User: Which surface does this nanobody cover on its target, a glutaredoxin domain-containing protein from Verrucomicrobiota?

Target: MHRNTPTLYIQSGSHACREAMAFFAQHGVSLDVRKVDDSPQNLQRLLEVTEQTETPTFVYKDCIITDFTIEEFLDEIQTYPDILRDLGLSLEALED

Starting nanobody: QVQLVESGGGLVQPGGSLRLSCAASGITFSLSSSGWYRQAPGKQRELVARSTASGITDYADSVKGRFTISRDNDKSTVYLQMNSLKPEDTAVYYCNINYFDERRDQLYDSWGQGTQVTVSS

Computed backbone of the complex, before any changes:
């Protein structure tokens, strides 16, 4: 169990997944990235944990954000201040 | 293939200063984020300082005001300036680089081999 590492479920060829990966890389958020399109185990894990299969899907502690654009991610994650702090994301930096 | 070369560690007396360097190659460094982590004997690796691609920084509470992370995009290098060093800063320090390579559709989370910092009276 990776308490300090969020999991990001992605699929190949998705613009939203690429934007998510670029965002997290540029903002210093380390991820356990799991592709669902070439791993039945990753797809099954996504379904078990989140009860759906859309991507990108972010899972960290009690926070599950599914099928998101970065704008949607930022809107949702702001309601999890402890998770924002764990990720090292600054609301001031995100306003840019 | 991301390659990281760390340098700048060593032995220093309490109150002293060191500057760590981590030179990255094989990436577009200006699109990467960087961090310094440390691990003391018997402890878990912990975040020390990090910088986003745009230069927004974050620090562990125990080092705020004493350590400064900085980046030089022209040299593809991230630095950690460590001032007012204390014995509890003794650890192996690791550079971390995160980079998304759009051409390969590949996320890299790369780590240096570590450099020892020892603060001893």
């Amino acid at each position: 169990m990776h308490r300090n590492t969020p999991t990001l479920y992605i699929q190949s060829g998705s613009h939203a997944c690429r934007e998510a990966m670029a965002f997290f890389a540029q903002h210093g958020v380390s991820l356990d990235v799991r592709k669902v399109d070439d791993s039945p185990q990753n797809l099954q894990r996504l379904l078990e944990v989140t009860e759906q299969t859309e991507t990108p899907t972010f899972v960290y502690k009690d926070c599950i954000i599914t099928d998101f654009t970065i704008e949607e991610f930022l809107d949702e994650i702001q309601t999890y201040p402890d998770i924002l702090r764990d990720l090292g994301l600054s609301l001031e930096a995100l306003e840019d | 293939q991301v390659q990281l070369v760390e340098s700048g560690g060593g032995l220093v007396q309490p109150g002293g200063s060191l500057r760590l360097s981590c030179a990255a190659s094989g990436i577009t460094f200006s699109l990467s984020s960087s961090g310094w982590y440390r691990q003391a004997p018997g402890k878990q690796r912990e975040l020390v300082a990090r910088s986003t691609a745009s230069g927004i920084t974050d620090y562990a509470d125990s080092v705020k005001g004493r350590f400064t992370i900085s980046r030089d995009n022209d040299k593809s290098t991230v630095y950690l300036q460590m001032n007012s060093l204390k014995p509890e800063d003794t650890a192996v320090y690791y550079c971390n680089i995160n980079y998304f390579d759009e051409r390969r559709d590949q996320l890299y989370d790369s780590w240096g081999q570590g450099t020892q910092v020892t603060v001893s009276s």

Expert: It covers the target's helix from R18 to H27, the following loop and strand, and a patch from L87 to A93. All structures and binding changes here are computed, with no measurement to confirm them. Numbering is sequential along each chain, not by an antibody scheme.

User: What does S32N do in CDR1?

Expert: It is predicted to diminish binding sharply. Binder S32 only grazes target A25, yet the candidate has no reliable pose. Asparagine may need more room than this spot offers.

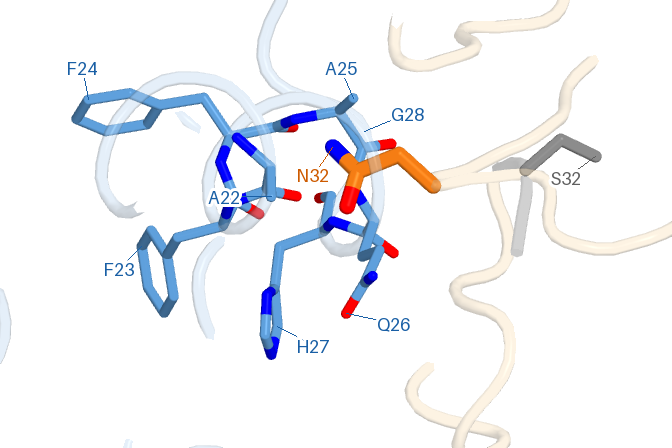
S32N is overlaid on the earlier pose near target A25 and Q26, with the old side chain gray, the new orange and target residues blue. Here and below, any dashes link polar atoms that lie close in one sampled model; the text counts only contacts that most of the models share.

User: And R50S in CDR2?

Expert: R50S is predicted to diminish binding. The arginine hydrogen-bonds to the target backbone at G28, L87 and G88. Serine is probably too short to bridge those segments, and its pose is uncertain.

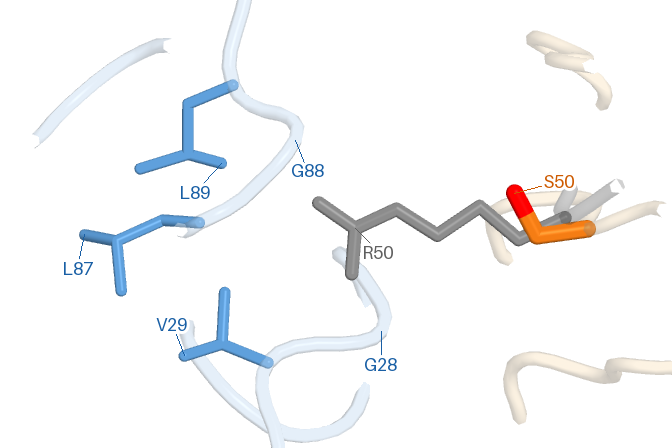
R50S is shown with target G28, L87 and G88.

User: What about D105E in CDR3?

Expert: This edit is predicted to boost binding, so the candidate becomes the reference, the design that edits build on and are compared with. Glutamate keeps aspartate's salt bridge to target R18, packs against that residue and hydrogen-bonds to the G13 backbone. Its extra methylene plausibly supplies the reach.

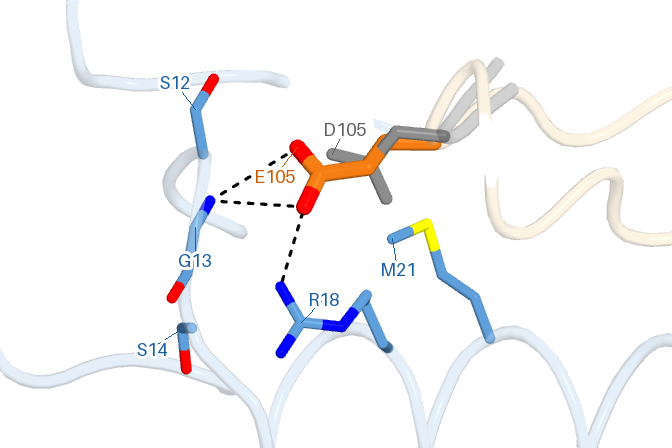
D105E appears beside target G13 and R18.

User: How does S33G in CDR1 fare?

Expert: Predicted binding diminishes. Serine hydrogen-bonds to the target backbone at A25 and G28, whereas glycine makes only a main-chain bond to A25. New contacts from binder Q44, N98 and D109 apparently cannot make up for the hydroxyl.

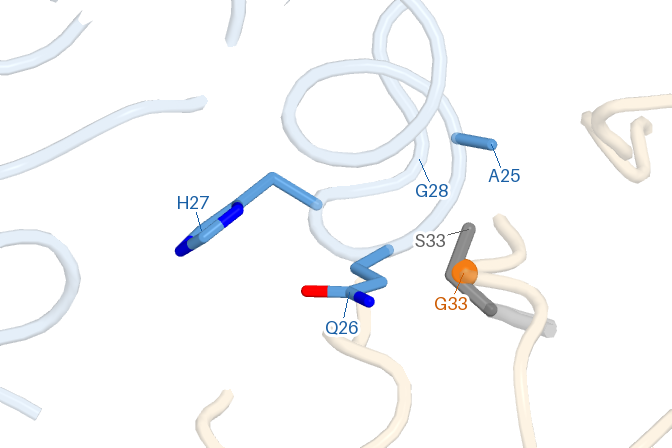
S33G is drawn with target A25 and G28.

User: What happens with N98W in CDR3?

Expert: N98W is predicted to boost binding and is carried forward. Asparagine merely rests against target A25. Tryptophan covers A25, G28, V29 and S30 and hydrogen-bonds to the F24 and V29 backbone, suggesting that a large ring suits the helix's end. Neighbouring contacts also rearrange: binder L31 replaces S33 in packing against target Q26.

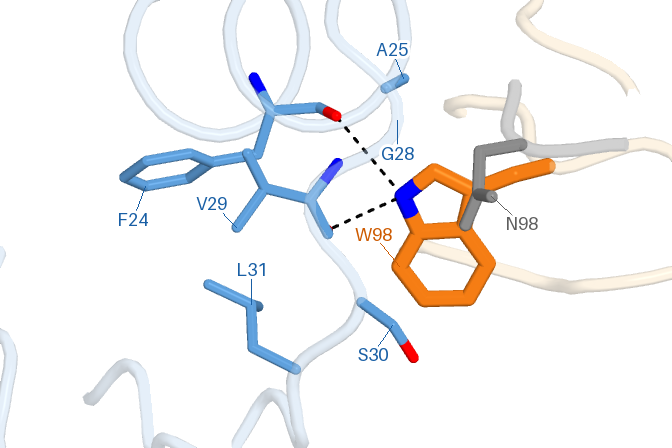
N98W sits beside target F24, A25, V29 and S30.

User: And L107I, in the same loop?

Expert: It is predicted to diminish binding greatly. Leucine nestles among target M21, A25, L31 and V33, a hydrophobic patch spanning helix and strand. Isoleucine yields no dependable pose, perhaps because branching nearer the backbone spoils the fit.

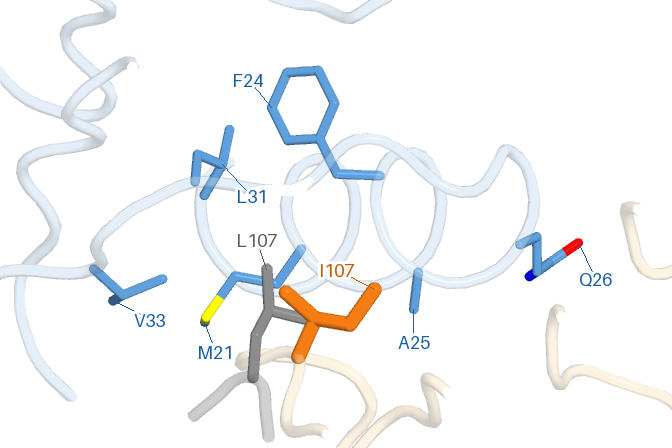
L107I is laid onto the earlier pose by target M21, A25, L31 and V33.

User: What does I56H+W98Y do?

Expert: Together they are predicted to boost binding, and both join the reference. In CDR2, histidine keeps isoleucine's contact with target A93 and adds packing and a hydrogen bond to S90. Tyrosine covers the same residues as tryptophan, but bonds to the target backbone at V29 and L31 instead of F24 and V29. Either polar ring could explain the gain, since neither edit appears alone.

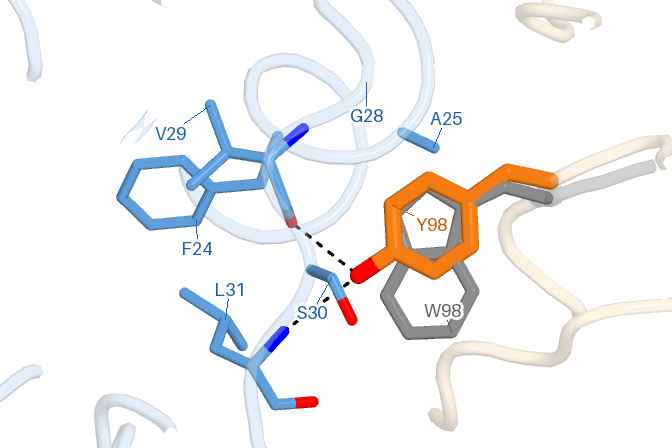
W98Y is shown with target F24, V29 and L31.

User: How about E102A in CDR3?

Expert: Binding is predicted to diminish steeply. Binder E102 holds target R18 through a salt bridge, packing and a backbone hydrogen bond, while alanine just brushes target Q26. Binder R104, E105 and Q106 also lose contacts, so the charge pair may steady the whole loop.

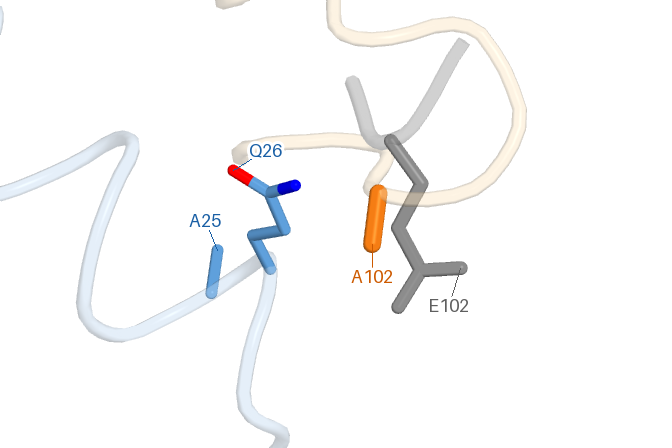
E102A appears near target A25 and Q26, with the old binder laid onto the new pose.

User: What comes of L107Y?

Expert: This candidate is predicted to diminish binding markedly. Tyrosine retains leucine's hydrophobic partners and adds a bond to the target's V29 backbone. However, binder Y98, R104 and Q106 lose contacts with the target strand, which suggests the ring displaces its neighbours.

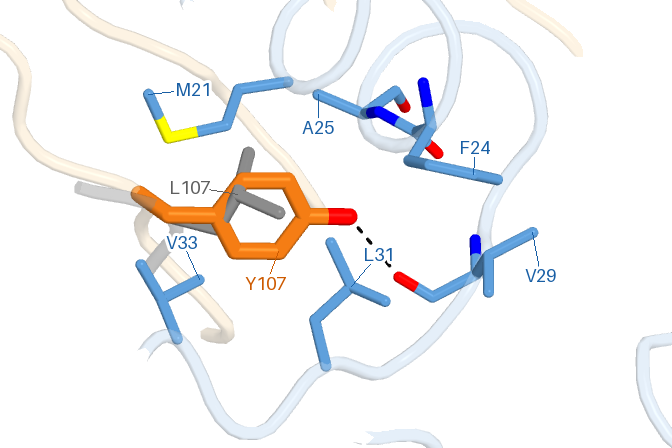
L107Y is drawn among target M21, V29, L31 and V33.

User: And T52D in CDR2?

Expert: T52D is predicted to diminish binding sharply. Threonine lies against target H27, and with aspartate no convincing pose emerges. A charge may be costly where a small neutral side chain packs.

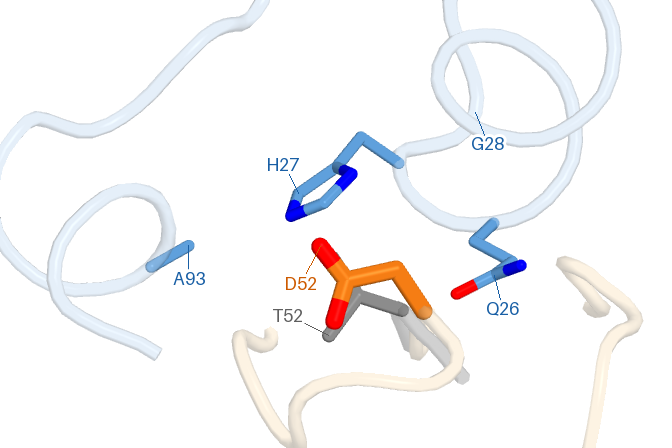
T52D is overlaid on the earlier pose beside target H27.

User: What about T52Q+F100G?

Expert: The pair is predicted to diminish binding greatly. The nanobody docks differently, with position 52 leaving target H27 for D32 and V33. In CDR3, phenylalanine's packing against target R18, M21 and A22 gives way to glycine's faint touch on A25. Losing the ring may release the helix, but the edits' effects cannot be separated.

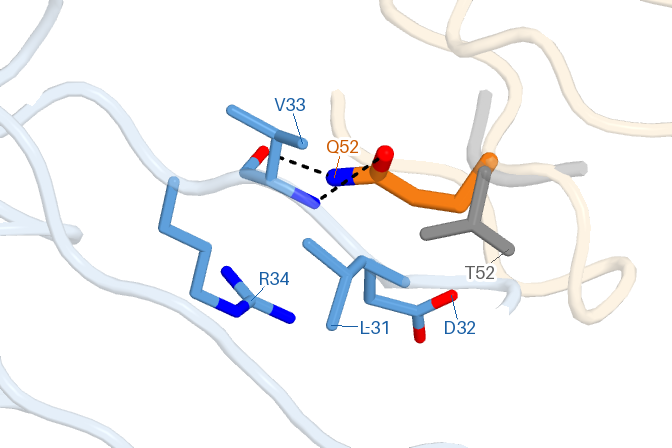
T52Q appears by target D32 and V33, with the old binder laid onto the new pose.

User: How does S32W+L107S fare?

Expert: Predicted binding diminishes heavily, and no trustworthy pose remains. Tryptophan may crowd the spot where serine skims target A25, while position 107 gives up the leucine that fills the hydrophobic patch. Either or both could be responsible.

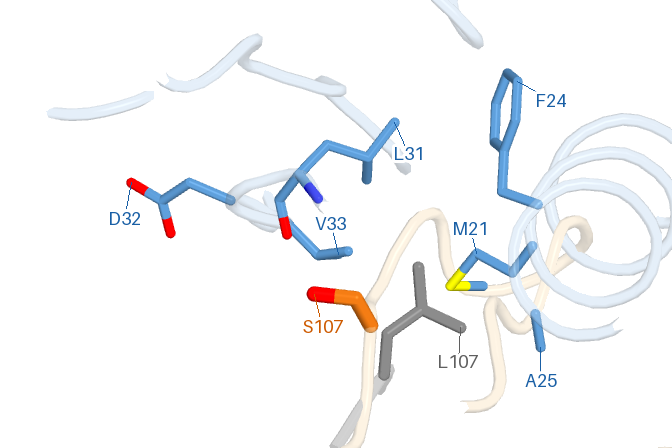
L107S is laid onto the earlier pose near target M21, L31 and V33.

User: And S32V+R104Y?

Expert: These edits are predicted to diminish binding severely. In the reference, binder S32 grazes target A25 and R104 has a backbone hydrogen bond with target K35. The candidate's placement is unresolved, so contacts cannot show which edit matters.

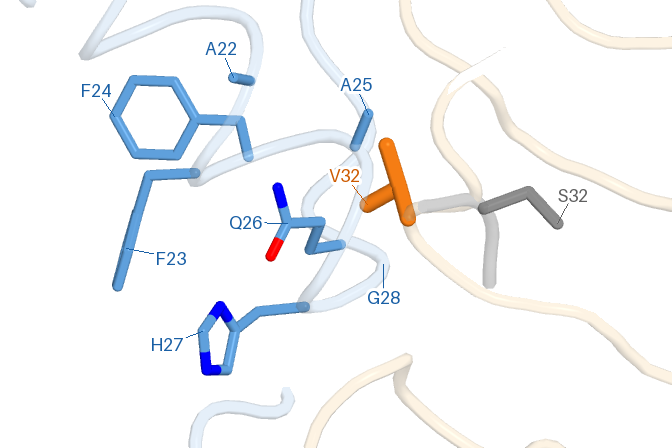
S32V is overlaid on the earlier pose near target A25 and Q26.

User: What does R50V do?

Expert: It is predicted to diminish binding sharply. Arginine's bonds to the target backbone at G28 and G88 vanish, and valine finds no lasting partner. The pose shifts and binder S33, R104 and Q106 lose contacts. As with serine here, the likely problem is losing a long hydrogen-bond donor.

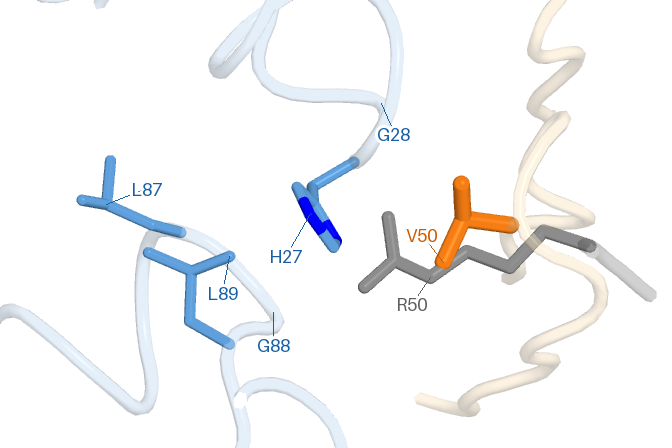
R50V is shown with target G28 and G88.

User: How about Q106Y in CDR3?

Expert: Binding is predicted to diminish greatly. Glutamine leans on target V33, while tyrosine leaves the nanobody without a credible pose. That modest contact does not explain so large an effect.

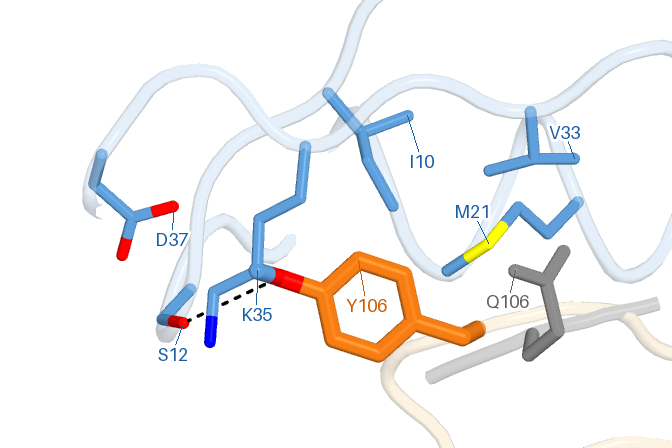
Q106Y is drawn beside target V33 and K35.

User: What happens with F100W?

Expert: F100W is predicted to diminish binding markedly. Tryptophan keeps phenylalanine's packing against target M21 and A22 but loses R18. Binder E105 gains a backbone bond with target K35, yet binder S33, R104 and Q106 lose contacts. The larger ring seems to unsettle the surrounding fit.

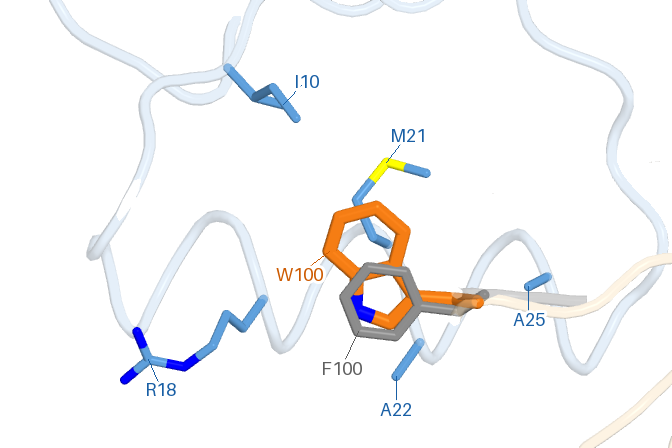
F100W appears with target R18, M21 and A22.

User: And L107S alone?

Expert: By itself it is predicted to diminish binding steeply. Serine scarcely reaches target M21 and abandons leucine's other partners, while binder S33, R104 and Q106 lose contacts. Together with isoleucine and tyrosine, this suggests the patch needs leucine's shape as well as its hydrophobicity.

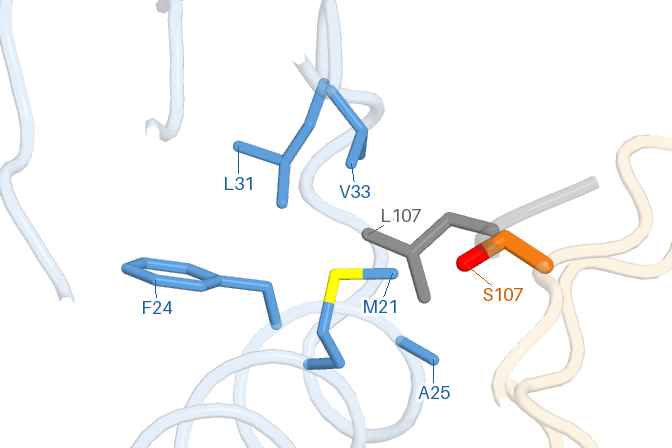
L107S is shown among target M21, A25, L31 and V33.

User: What about S54T in CDR2?

Expert: Predicted binding is essentially unchanged, so the reference stays. Serine just brushes target D96 and threonine just brushes H27, consistent with a position on the rim.

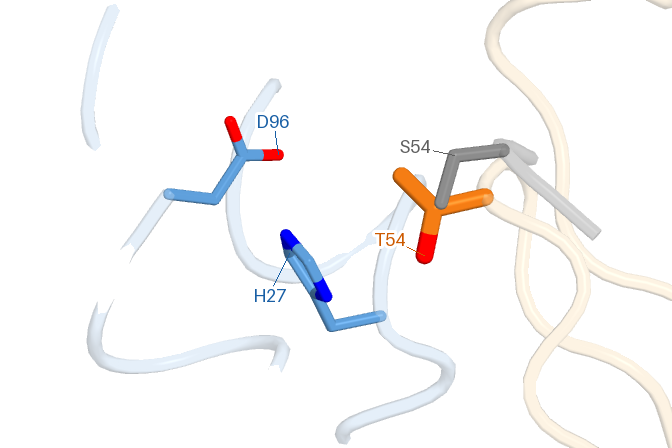
S54T is drawn with target H27 and D96.

User: Which design comes out best, and what does this target want?

Expert: The best carries I56H+N98Y+D105E and is predicted to boost binding greatly over the start, with a confidently modelled interface.

Its sequence is: QVQLVESGGGLVQPGGSLRLSCAASGITFSLSSSGWYRQAPGKQRELVARSTASGHTDYADSVKGRFTISRDNDKSTVYLQMNSLKPEDTAVYYCNIYYFDERREQLYDSWGQGTQVTVSS

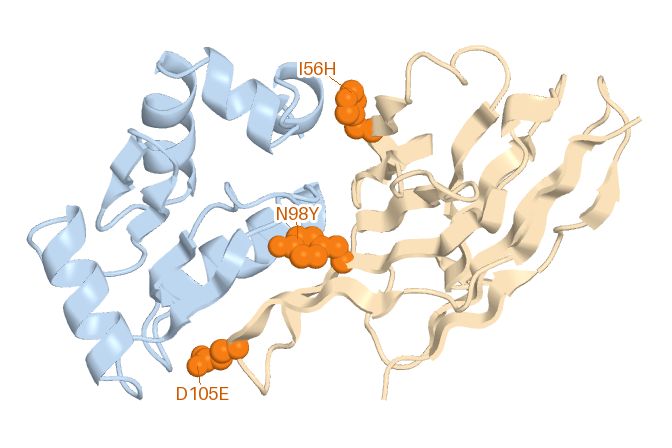
The whole final complex shows the target in pale blue and the binder in pale orange, with side chains that differ from the start as orange spheres.

The predictions favor a closely fitted CDR3: leucine at 107 on the hydrophobic patch, phenylalanine at 100 on the helix, and a hydrogen-bonding aromatic at 98 against the following loop. Glutamates at 102 and 105 pair with target R18, and glutamine at 106 meets the strand.

Elsewhere on the binder, they favor S33 and R50 for bonding to the target backbone, threonine at 52 and a small serine at 32. Histidine at 56 has support only alongside Y98.

They argue against shortening R50, removing the charge at 102, adding one at 52, or reshaping F100 and L107, where even conservative edits sharply diminish predicted binding.